# Side-chain changes in an antibody Fv directed at the DnaJ J domain

The target was the J domain of the chaperone protein DnaJ from Streptococcus thermophilus.

Target sequence: EYYDRLGLSKDASQDEIKRAYRKLSKKYHPDINKEPGAEEKYKEILEAYETLSDAQKRAAYDQYG

Starting Fv, numbered sequentially along each chain: VH: QVQLVQSGAEVKKPGASVKVSCKASGYSFELAPIHWVRQAPGQGLEWMGRIYFLSGTTKYAPRLQDRVTMTRDTSTSTVYMELSSLRSEDTAVYYCARGDPGDPDSENGLAYWGQGTTVTVSS VL: DVVMTQSPLSLPVTLGQPASISCKSSQSLLDSEGETYLNWFQQRPGQSPRRLIYKVSNRDSGVPDRFSGSGSGTDFTLKISRVEAEDVGVYYCMQSLQLPLTFGQGTRLEIK

Predicted structure:
Amino acid sequence: EYYDRLGLSKDASQDEIKRAYRKLSKKYHPDINKEPGAEEKYKEILEAYETLSDAQKRAAYDQYG
Amino acid sequence: QVQLVQSGAEVKKPGASVKVSCKASGYSFELAPIHWVRQAPGQGLEWMGRIYFLSGTTKYAPRLQDRVTMTRDTSTSTVYMELSSLRSEDTAVYYCARGDPGDPDSENGLAYWGQGTTVTVSS
Amino acid sequence: DVVMTQSPLSLPVTLGQPASISCKSSQSLLDSEGETYLNWFQQRPGQSPRRLIYKVSNRDSGVPDRFSGSGSGTDFTLKISRVEAEDVGVYYCMQSLQLPLTFGQGTRLEIK
Repeated sequence: EYYDRLGLSKDASQDEIKRAYRKLSKKYHPDINKEPGAEEKYKEILEAYETLSDAQKRAAYDQYG
Repeated sequence: QVQLVQSGAEVKKPGASVKVSCKASGYSFELAPIHWVRQAPGQGLEWMGRIYFLSGTTKYAPRLQDRVTMTRDTSTSTVYMELSSLRSEDTAVYYCARGDPGDPDSENGLAYWGQGTTVTVSS
Repeated sequence: DVVMTQSPLSLPVTLGQPASISCKSSQSLLDSEGETYLNWFQQRPGQSPRRLIYKVSNRDSGVPDRFSGSGSGTDFTLKISRVEAEDVGVYYCMQSLQLPLTFGQGTRLEIK
């Protein structure tokens, strides 16, 4: 599910995770996208990034979901 | 506009712990990590660590990692920095600061700062 | 850790005259996407730091246009075209490319 939010496979590299987050963040950035639902989408992307970008949290997520 | 409001000044004895709070408010306040930076009297700025609001994920400065703990309470939009085993050289103003969301590296840019919390460690 | 070195550490300036502060990093601040993560902060007496410049040359909102940043790689400069009394304070550069975030020693700007 976190990988789906970033459009990535479960074996994505840390560089791929960072690039995906950067790309999606530009689309939903609070200063750029003021449409209803954009901020909530951004929070979903951020939650995935915060977990997947940390090696220990990613390992736990991959094991327990 | 993002606003960061910190708890009041503290006086502590060596060996004690201090816990400083930083309440975030404003549009999109939880979308970037909160950092802590301290400044000893007459000295420069030292980064202590950061915490992501939504996940609680932390990174600490290696020099302090054995003594610093950062937590958050999402229900009150507040982060906490606790420094244990205090020494006189921990006397400083402690700031929370936040970068801009949207770019992993801009999140570290420290665009917004709290008013600072003076911690004095004296015997 | 990336070491940030500022010069001068003390900068007395006559009102209305230009000021220039140098900052050097121990390694390149360029990321893989071509962005350079060098920031400048101003700390007025008794106040919290305030960010002036991000990504080398971008002024934050509300920062007067007499402040400008330049540089690349490891060498960076903050310039104030005409110093005003309100510019008194300490100026810090900071790299935000990697953790730990690291600051220069600070440059104390004073009106002489």

All structures and shifts in binding described here were computational predictions rather than experimental observations.

## Heavy-chain p.Asp105Gln

Heavy-chain Asp105 in CDR-H3, which formed salt bridges with target Lys18 and Arg22, became glutamine. With this change, the binder was predicted to bind much as before, and the starting design was kept. Glutamine only grazed those residues, suggesting that the charge here contributed little overall.

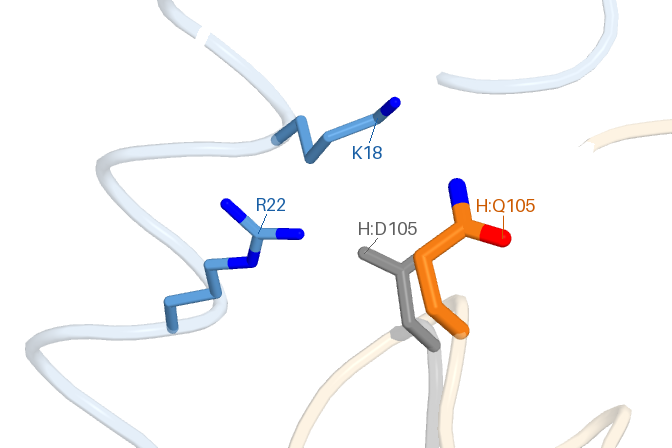
Heavy-chain p.Asp105Gln, with the old side chain in gray, the new one in orange, and target Lys18 and Arg22 in blue. Each close-up shows one of several predicted models, with close polar atoms joined by dashes; the text goes by what most predictions agree on, which may be fewer bonds.

## Heavy-chain p.Tyr52Phe

This change removed the hydroxyl of heavy-chain Tyr52, a CDR-H2 residue resting against target Glu50. Predicted recognition continued essentially unaltered, and tyrosine stayed. Phenylalanine still met target Glu50, so the hydroxyl seemed dispensable, although some CDR-H3 contacts rearranged.

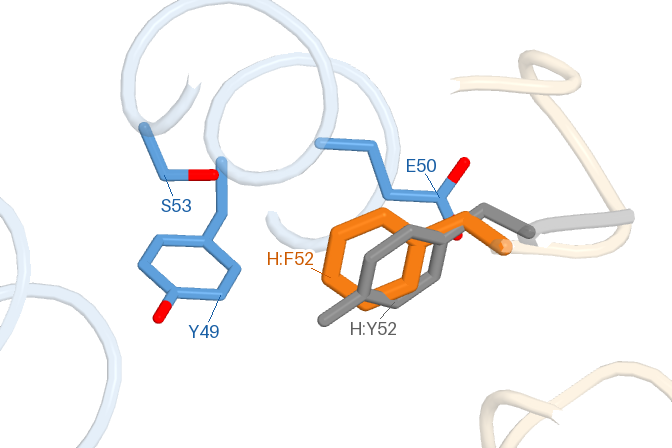
Heavy-chain p.Tyr52Phe beside target Tyr49, Glu50 and Ser53.

## Heavy-chain p.Glu30Lys

Lysine replaced heavy-chain Glu30 in CDR-H1, which made a salt bridge with target Lys43 while lying near the like-charged target Glu39. The prediction placed this variant far below the best design so far. No reliable binding arrangement emerged, but repulsion from target Lys43 plausibly outweighed any attraction to target Glu39.

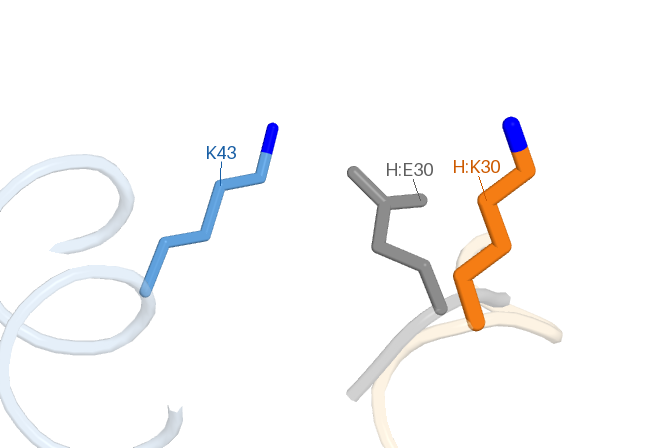
Heavy-chain p.Glu30Lys beside target Lys43.

## Heavy-chain p.Pro104Asn

Heavy-chain Pro104 in CDR-H3, nestled against target Lys18, Tyr21 and Tyr49, became asparagine. When introduced, the change impaired predicted binding. The variant could not be positioned with certainty; a flexible, polar residue may have supplied neither proline's nonpolar surface nor its restraint on the loop.

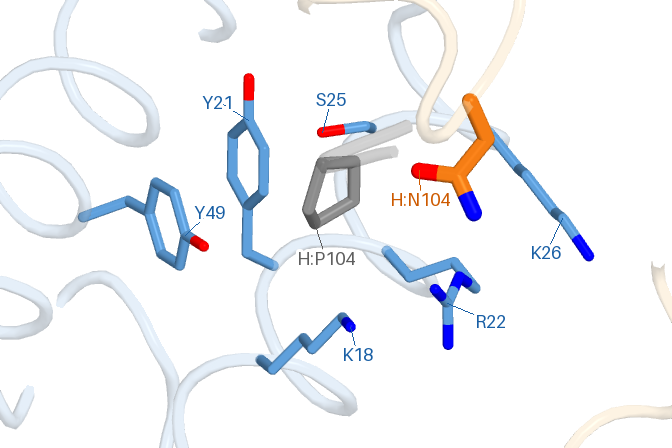
Heavy-chain p.Pro104Asn, overlaid on the earlier design's pose, near target Lys18, Tyr21, Arg22 and Tyr49.

## Heavy-chain p.Thr57Ile

Isoleucine replaced heavy-chain Thr57, a CDR-H2 residue touching target Asp54 and Lys57. Carrying this change, the modelled complex appeared more stable, and the variant became the best design so far. Isoleucine lay against target Glu50 and Lys57, while heavy-chain Tyr27 gained a hydrogen bond to the backbone of target Pro30. The new side chain probably suited the nonpolar stems of those charged residues while preserving threonine's branching at the beta carbon.

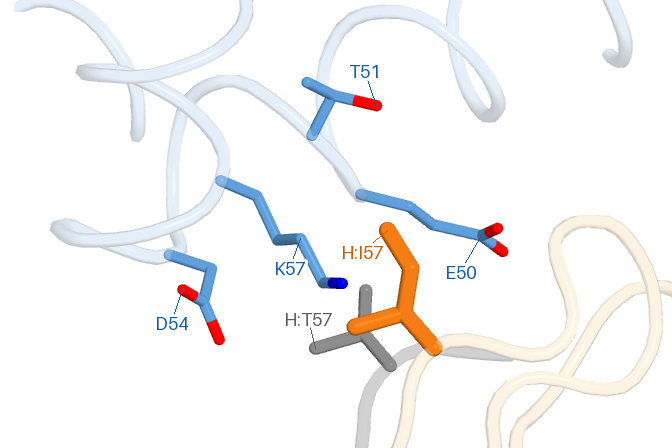
Heavy-chain p.Thr57Ile among target Glu50, Thr51, Asp54 and Lys57.

## Heavy-chain p.Glu107Ile

Heavy-chain Glu107 in CDR-H3, which touched and hydrogen-bonded to target Tyr21, became isoleucine. In the calculations the change appeared neutral, and it was not retained. Isoleucine merely brushed target Arg22, which lost its salt bridge with heavy-chain Asp103. New contacts may have compensated, including a backbone hydrogen bond from heavy-chain Gly102 to target Tyr21.

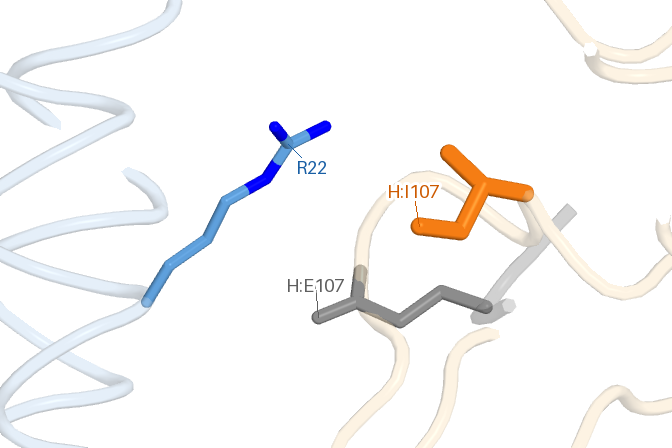
Heavy-chain p.Glu107Ile near target Arg22, with the old binder overlaid on the new pose.

## Heavy-chain p.Ile57Leu

Heavy-chain Ile57, lying against target Glu50 and Lys57, was exchanged for its isomer leucine. With this change, the binder was expected to bind far less avidly than the best design so far. Leucine kept the contact with target Lys57 but lost that with Glu50. Since the isomers are similarly hydrophobic, the position of the branch probably mattered.

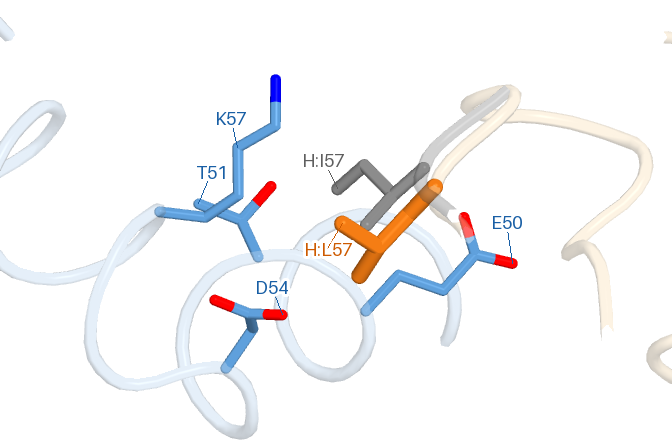
Heavy-chain p.Ile57Leu among target Glu50, Thr51, Asp54 and Lys57.

## Heavy-chain p.Leu31Trp

Tryptophan replaced heavy-chain Leu31 in CDR-H1, which sat among target Pro30, Tyr42, Lys43 and Leu46. Predicted recognition deteriorated sharply. The indole reached target His29 and Glu39 but gave up Leu46, and heavy-chain Tyr27 lost its hold on target Pro30. The ring was probably too bulky to fit without disturbing its neighbours.

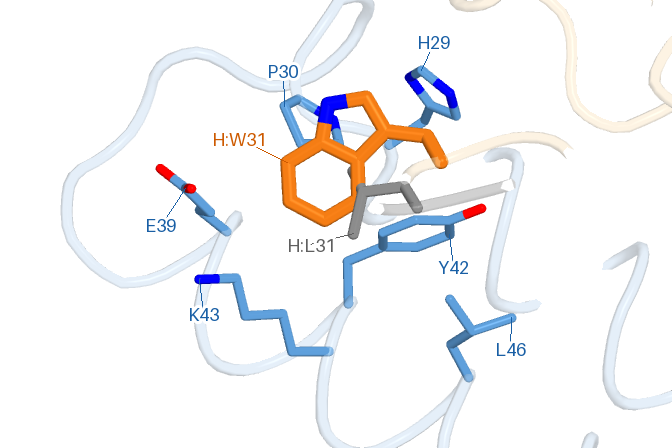
Heavy-chain p.Leu31Trp among target His29, Pro30, Glu39, Tyr42, Lys43 and Leu46.

## Heavy-chain p.Tyr27Asn

Heavy-chain Tyr27 in CDR-H1, which leaned on target Pro30 and hydrogen-bonded to its backbone, became asparagine. The prediction placed the variant about level with the best design so far, which was kept. Asparagine made no lasting contact with the target, implying that the tyrosine's interactions were peripheral.

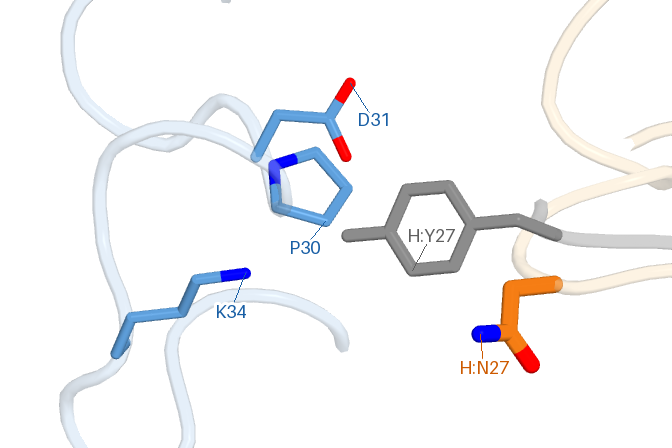
Heavy-chain p.Tyr27Asn near target Pro30, Asp31 and Lys34.

## Heavy-chain p.Ser55Trp

Heavy-chain Ser55 in CDR-H2 sat against target Glu50, holding it through backbone and side-chain hydrogen bonds. When introduced here, tryptophan severely impaired predicted binding. The geometry of the complex was left uncertain, but the indole probably lacked room and could not reproduce serine's bonding.

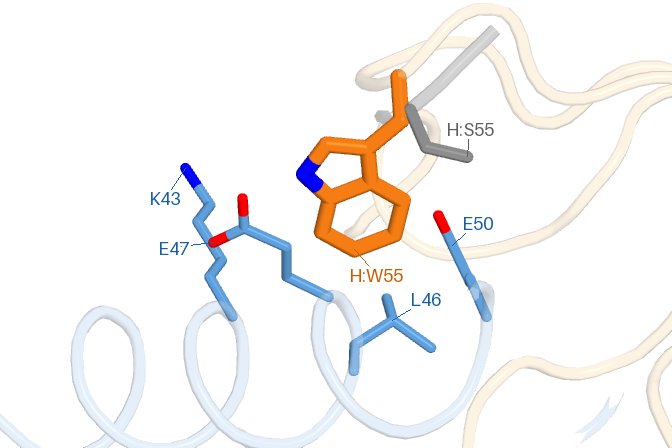
Heavy-chain p.Ser55Trp, overlaid on the earlier design's pose, near target Lys43, Leu46, Glu47 and Glu50.

## Heavy-chain p.Gly102Glu

Glutamate replaced heavy-chain Gly102 in CDR-H3, whose backbone hydrogen-bonded to target Ser25 and Tyr42. Carrying this change, the modelled complex appeared less stable than the best design so far. Glutamate pressed against the like-charged target Asp31, and heavy-chain Asp103 lost its salt bridge with target Arg22. Repulsion and added bulk likely displaced the loop.

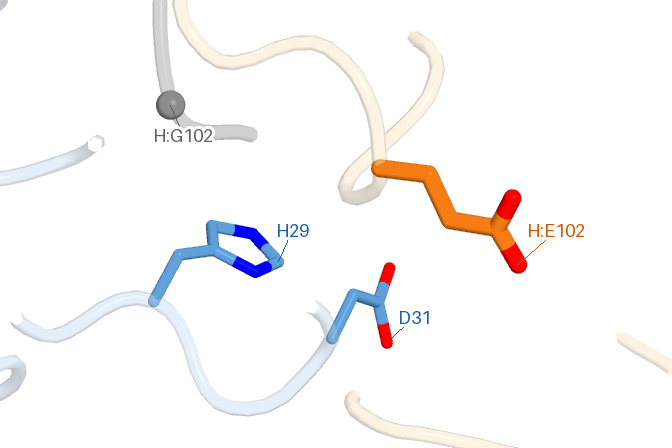
Heavy-chain p.Gly102Glu near target His29 and Asp31, with the old binder overlaid on the new pose.

## Heavy-chain p.Ile57Tyr

Heavy-chain Ile57, in contact with target Glu50 and Lys57, became tyrosine. According to the calculations, the change greatly compromised binding. Tyrosine kept these partners, and heavy-chain Lys59 gained a salt bridge with target Asp54, but CDR-H3 lost contacts with target Lys18, Arg22 and Ser25. Accommodating a ring in place of a compact, beta-branched residue may have strained the wider interface.

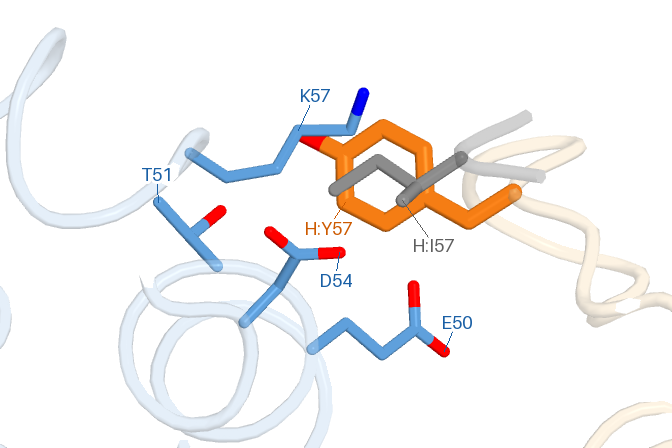
Heavy-chain p.Ile57Tyr among target Glu50, Thr51, Asp54 and Lys57.

## Heavy-chain p.Ser55Tyr

Tyrosine replaced heavy-chain Ser55, the hydrogen-bonding partner of target Glu50. With this change, the binder was predicted to bind much less avidly. Tyrosine bonded to target Glu47 instead, the binder shifted, and heavy-chain Leu54 parted from target Leu46. As with tryptophan, the site seemed too tight for a large side chain.

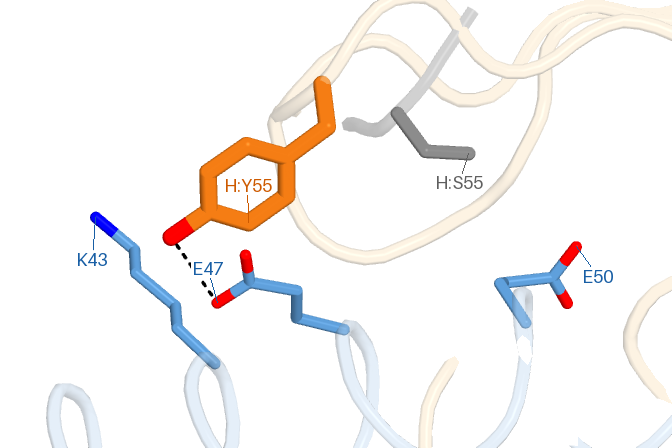
Heavy-chain p.Ser55Tyr beside target Lys43, Glu47 and Glu50.

## Heavy-chain p.Leu110Phe

Heavy-chain Leu110 in CDR-H3, which had no persistent contact with the target, became phenylalanine. Predicted recognition improved, and the change was carried forward alongside heavy-chain p.Thr57Ile. Phenylalanine also stayed clear of the target, but heavy-chain Gly102, Pro104 and Asp105 gained contacts with target Tyr21, Leu46 and Tyr49, respectively. Heavy-chain Glu30 also drew away from the like-charged target Glu39, although some other contacts lapsed. The benefit was presumably indirect, perhaps arising from altered support of the loop.

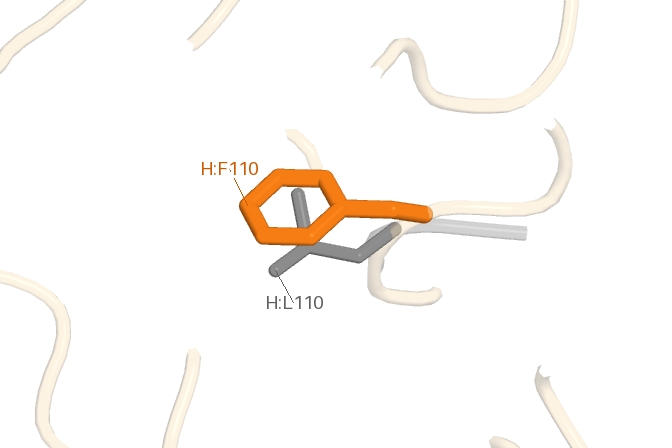
Heavy-chain p.Leu110Phe, with no target residue close enough to be drawn.

## Heavy-chain p.Ser28Thr

Threonine replaced heavy-chain Ser28, a CDR-H1 residue without a stable partner on the target. The prediction put the variant roughly level with the best design so far, and serine stayed. Threonine touched target Pro30, a contact apparently too minor to matter.

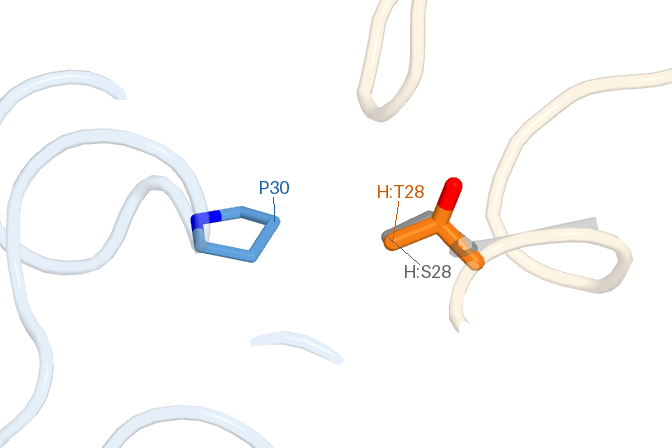
Heavy-chain p.Ser28Thr beside target Pro30.

## Heavy-chain p.Phe53Val and light-chain p.Tyr37Leu

Heavy-chain Phe53 in CDR-H2, which did not consistently touch the target, became valine, while light-chain Tyr37 in CDR-L1, hydrogen-bonded to target Arg22, became leucine. Introduced together, the changes improved predicted binding, and both were carried forward. Neither new residue steadily engaged the target. However, heavy-chain Ser28 and Leu31 reached target Glu39, and heavy-chain Leu54 reached target Glu47, while heavy-chain Leu31 left target Leu46. Smaller side chains may have let the loops resettle, but neither change could be credited separately.

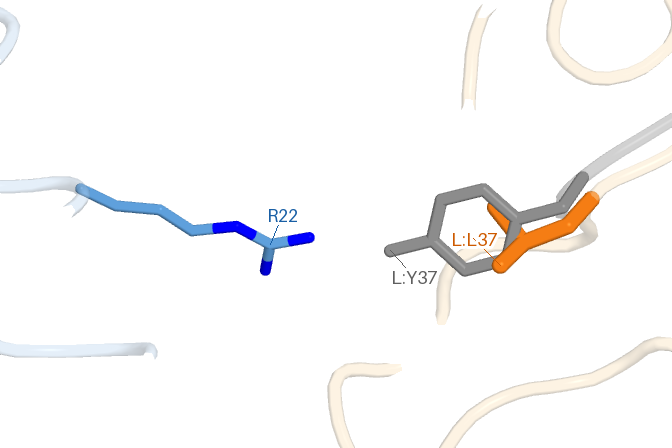
Light-chain p.Tyr37Leu near target Arg22.

## Heavy-chain p.Ser55Arg and light-chain p.Glu33Asp

Arginine replaced heavy-chain Ser55, bonded to target Glu50, and aspartate replaced light-chain Glu33 in CDR-L1, salt-bridged to target Arg19. Carrying both, the modelled complex appeared far less stable than the best design so far. Arginine reached target Tyr2, Glu47 and Thr51 and kept the backbone bond to Glu50, but not the side-chain bond. Aspartate paired with target Arg19 and Arg22. The earlier variants at heavy-chain position 55 made the loss of serine the likelier cause, although this pair did not isolate it.

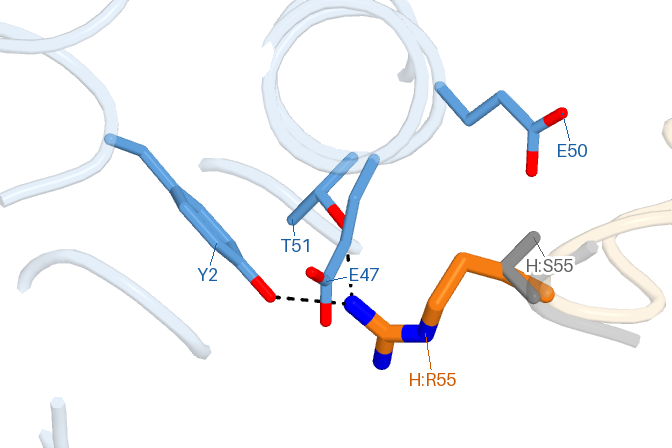
Heavy-chain p.Ser55Arg among target Tyr2, Glu47, Glu50 and Thr51.

## Heavy-chain p.Tyr52Phe and p.Ser106Gly

Heavy-chain Tyr52, against target Glu50, became phenylalanine, and heavy-chain Ser106 in CDR-H3, which lacked a regular target contact, became glycine. In the calculations the pair appeared neutral, and it was not retained. Phenylalanine preserved the contact with target Glu50, again suggesting that the ring sufficed. Heavy-chain Pro101 and Gly102 lost their backbone hydrogen bonds to target His29 and Tyr42 at no evident cost.

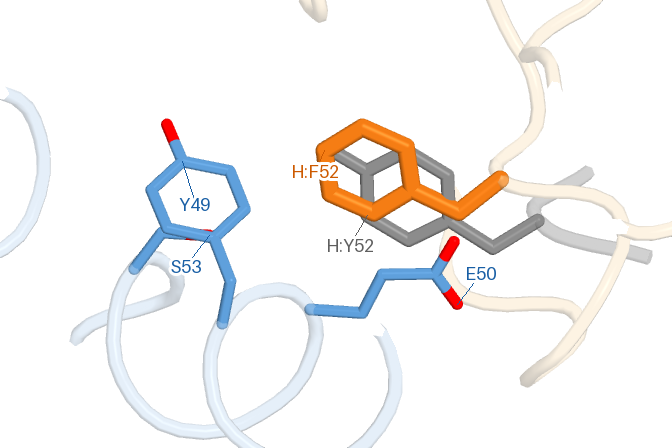
Heavy-chain p.Tyr52Phe beside target Tyr49, Glu50 and Ser53.

## The resulting design

The best design overall combined heavy-chain p.Phe53Val, p.Thr57Ile and p.Leu110Phe with light-chain p.Tyr37Leu. It was predicted to bind far better than the starting Fv, and its interface was modelled with confidence.

Final sequence: VH: QVQLVQSGAEVKKPGASVKVSCKASGYSFELAPIHWVRQAPGQGLEWMGRIYVLSGITKYAPRLQDRVTMTRDTSTSTVYMELSSLRSEDTAVYYCARGDPGDPDSENGFAYWGQGTTVTVSS VL: DVVMTQSPLSLPVTLGQPASISCKSSQSLLDSEGETLLNWFQQRPGQSPRRLIYKVSNRDSGVPDRFSGSGSGTDFTLKISRVEAEDVGVYYCMQSLQLPLTFGQGTRLEIK

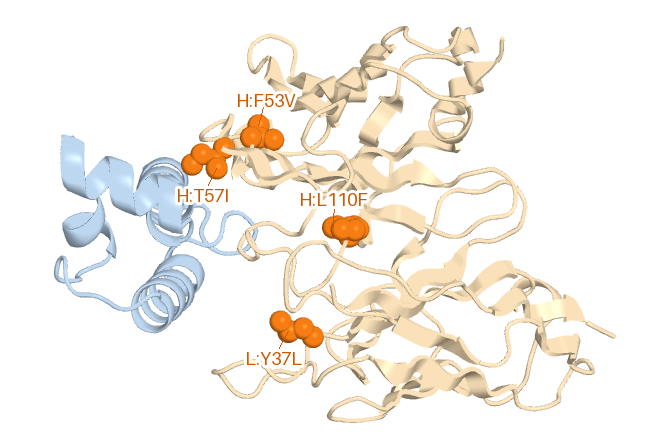
The whole final complex, with the target in pale blue, the binder in pale orange, and side chains differing from the start as orange spheres.

## What the predictions favored against this target

The clearest preferences lay in CDR-H2, around the helical target residue Glu50. The predictions favored a small, hydrogen-bonding serine at heavy-chain position 55 and a nonpolar, beta-branched isoleucine at position 57, with either tyrosine or phenylalanine at position 52. In CDR-H1 they favored an acidic residue at heavy-chain position 30, facing target Lys43, and a medium-sized leucine at position 31, against target Pro30 and Tyr42. In CDR-H3 they favored keeping the small heavy-chain Gly102 and the rigid Pro104, the latter against target Tyr21 and Tyr49.

Heavy-chain positions 27, 28, 105 and 107 tolerated the changes tried. Predicted gains also came from residues that ended up without direct target contact, namely heavy-chain Phe110 and the pairing of heavy-chain Val53 with light-chain Leu37.

The predictions argued against bulky side chains at heavy-chain positions 31, 55 and 57, leucine at position 57, and like charges facing target Lys43 or Asp31. New contacts alone were a poor guide, since several variants gained them and still lost much of their predicted binding.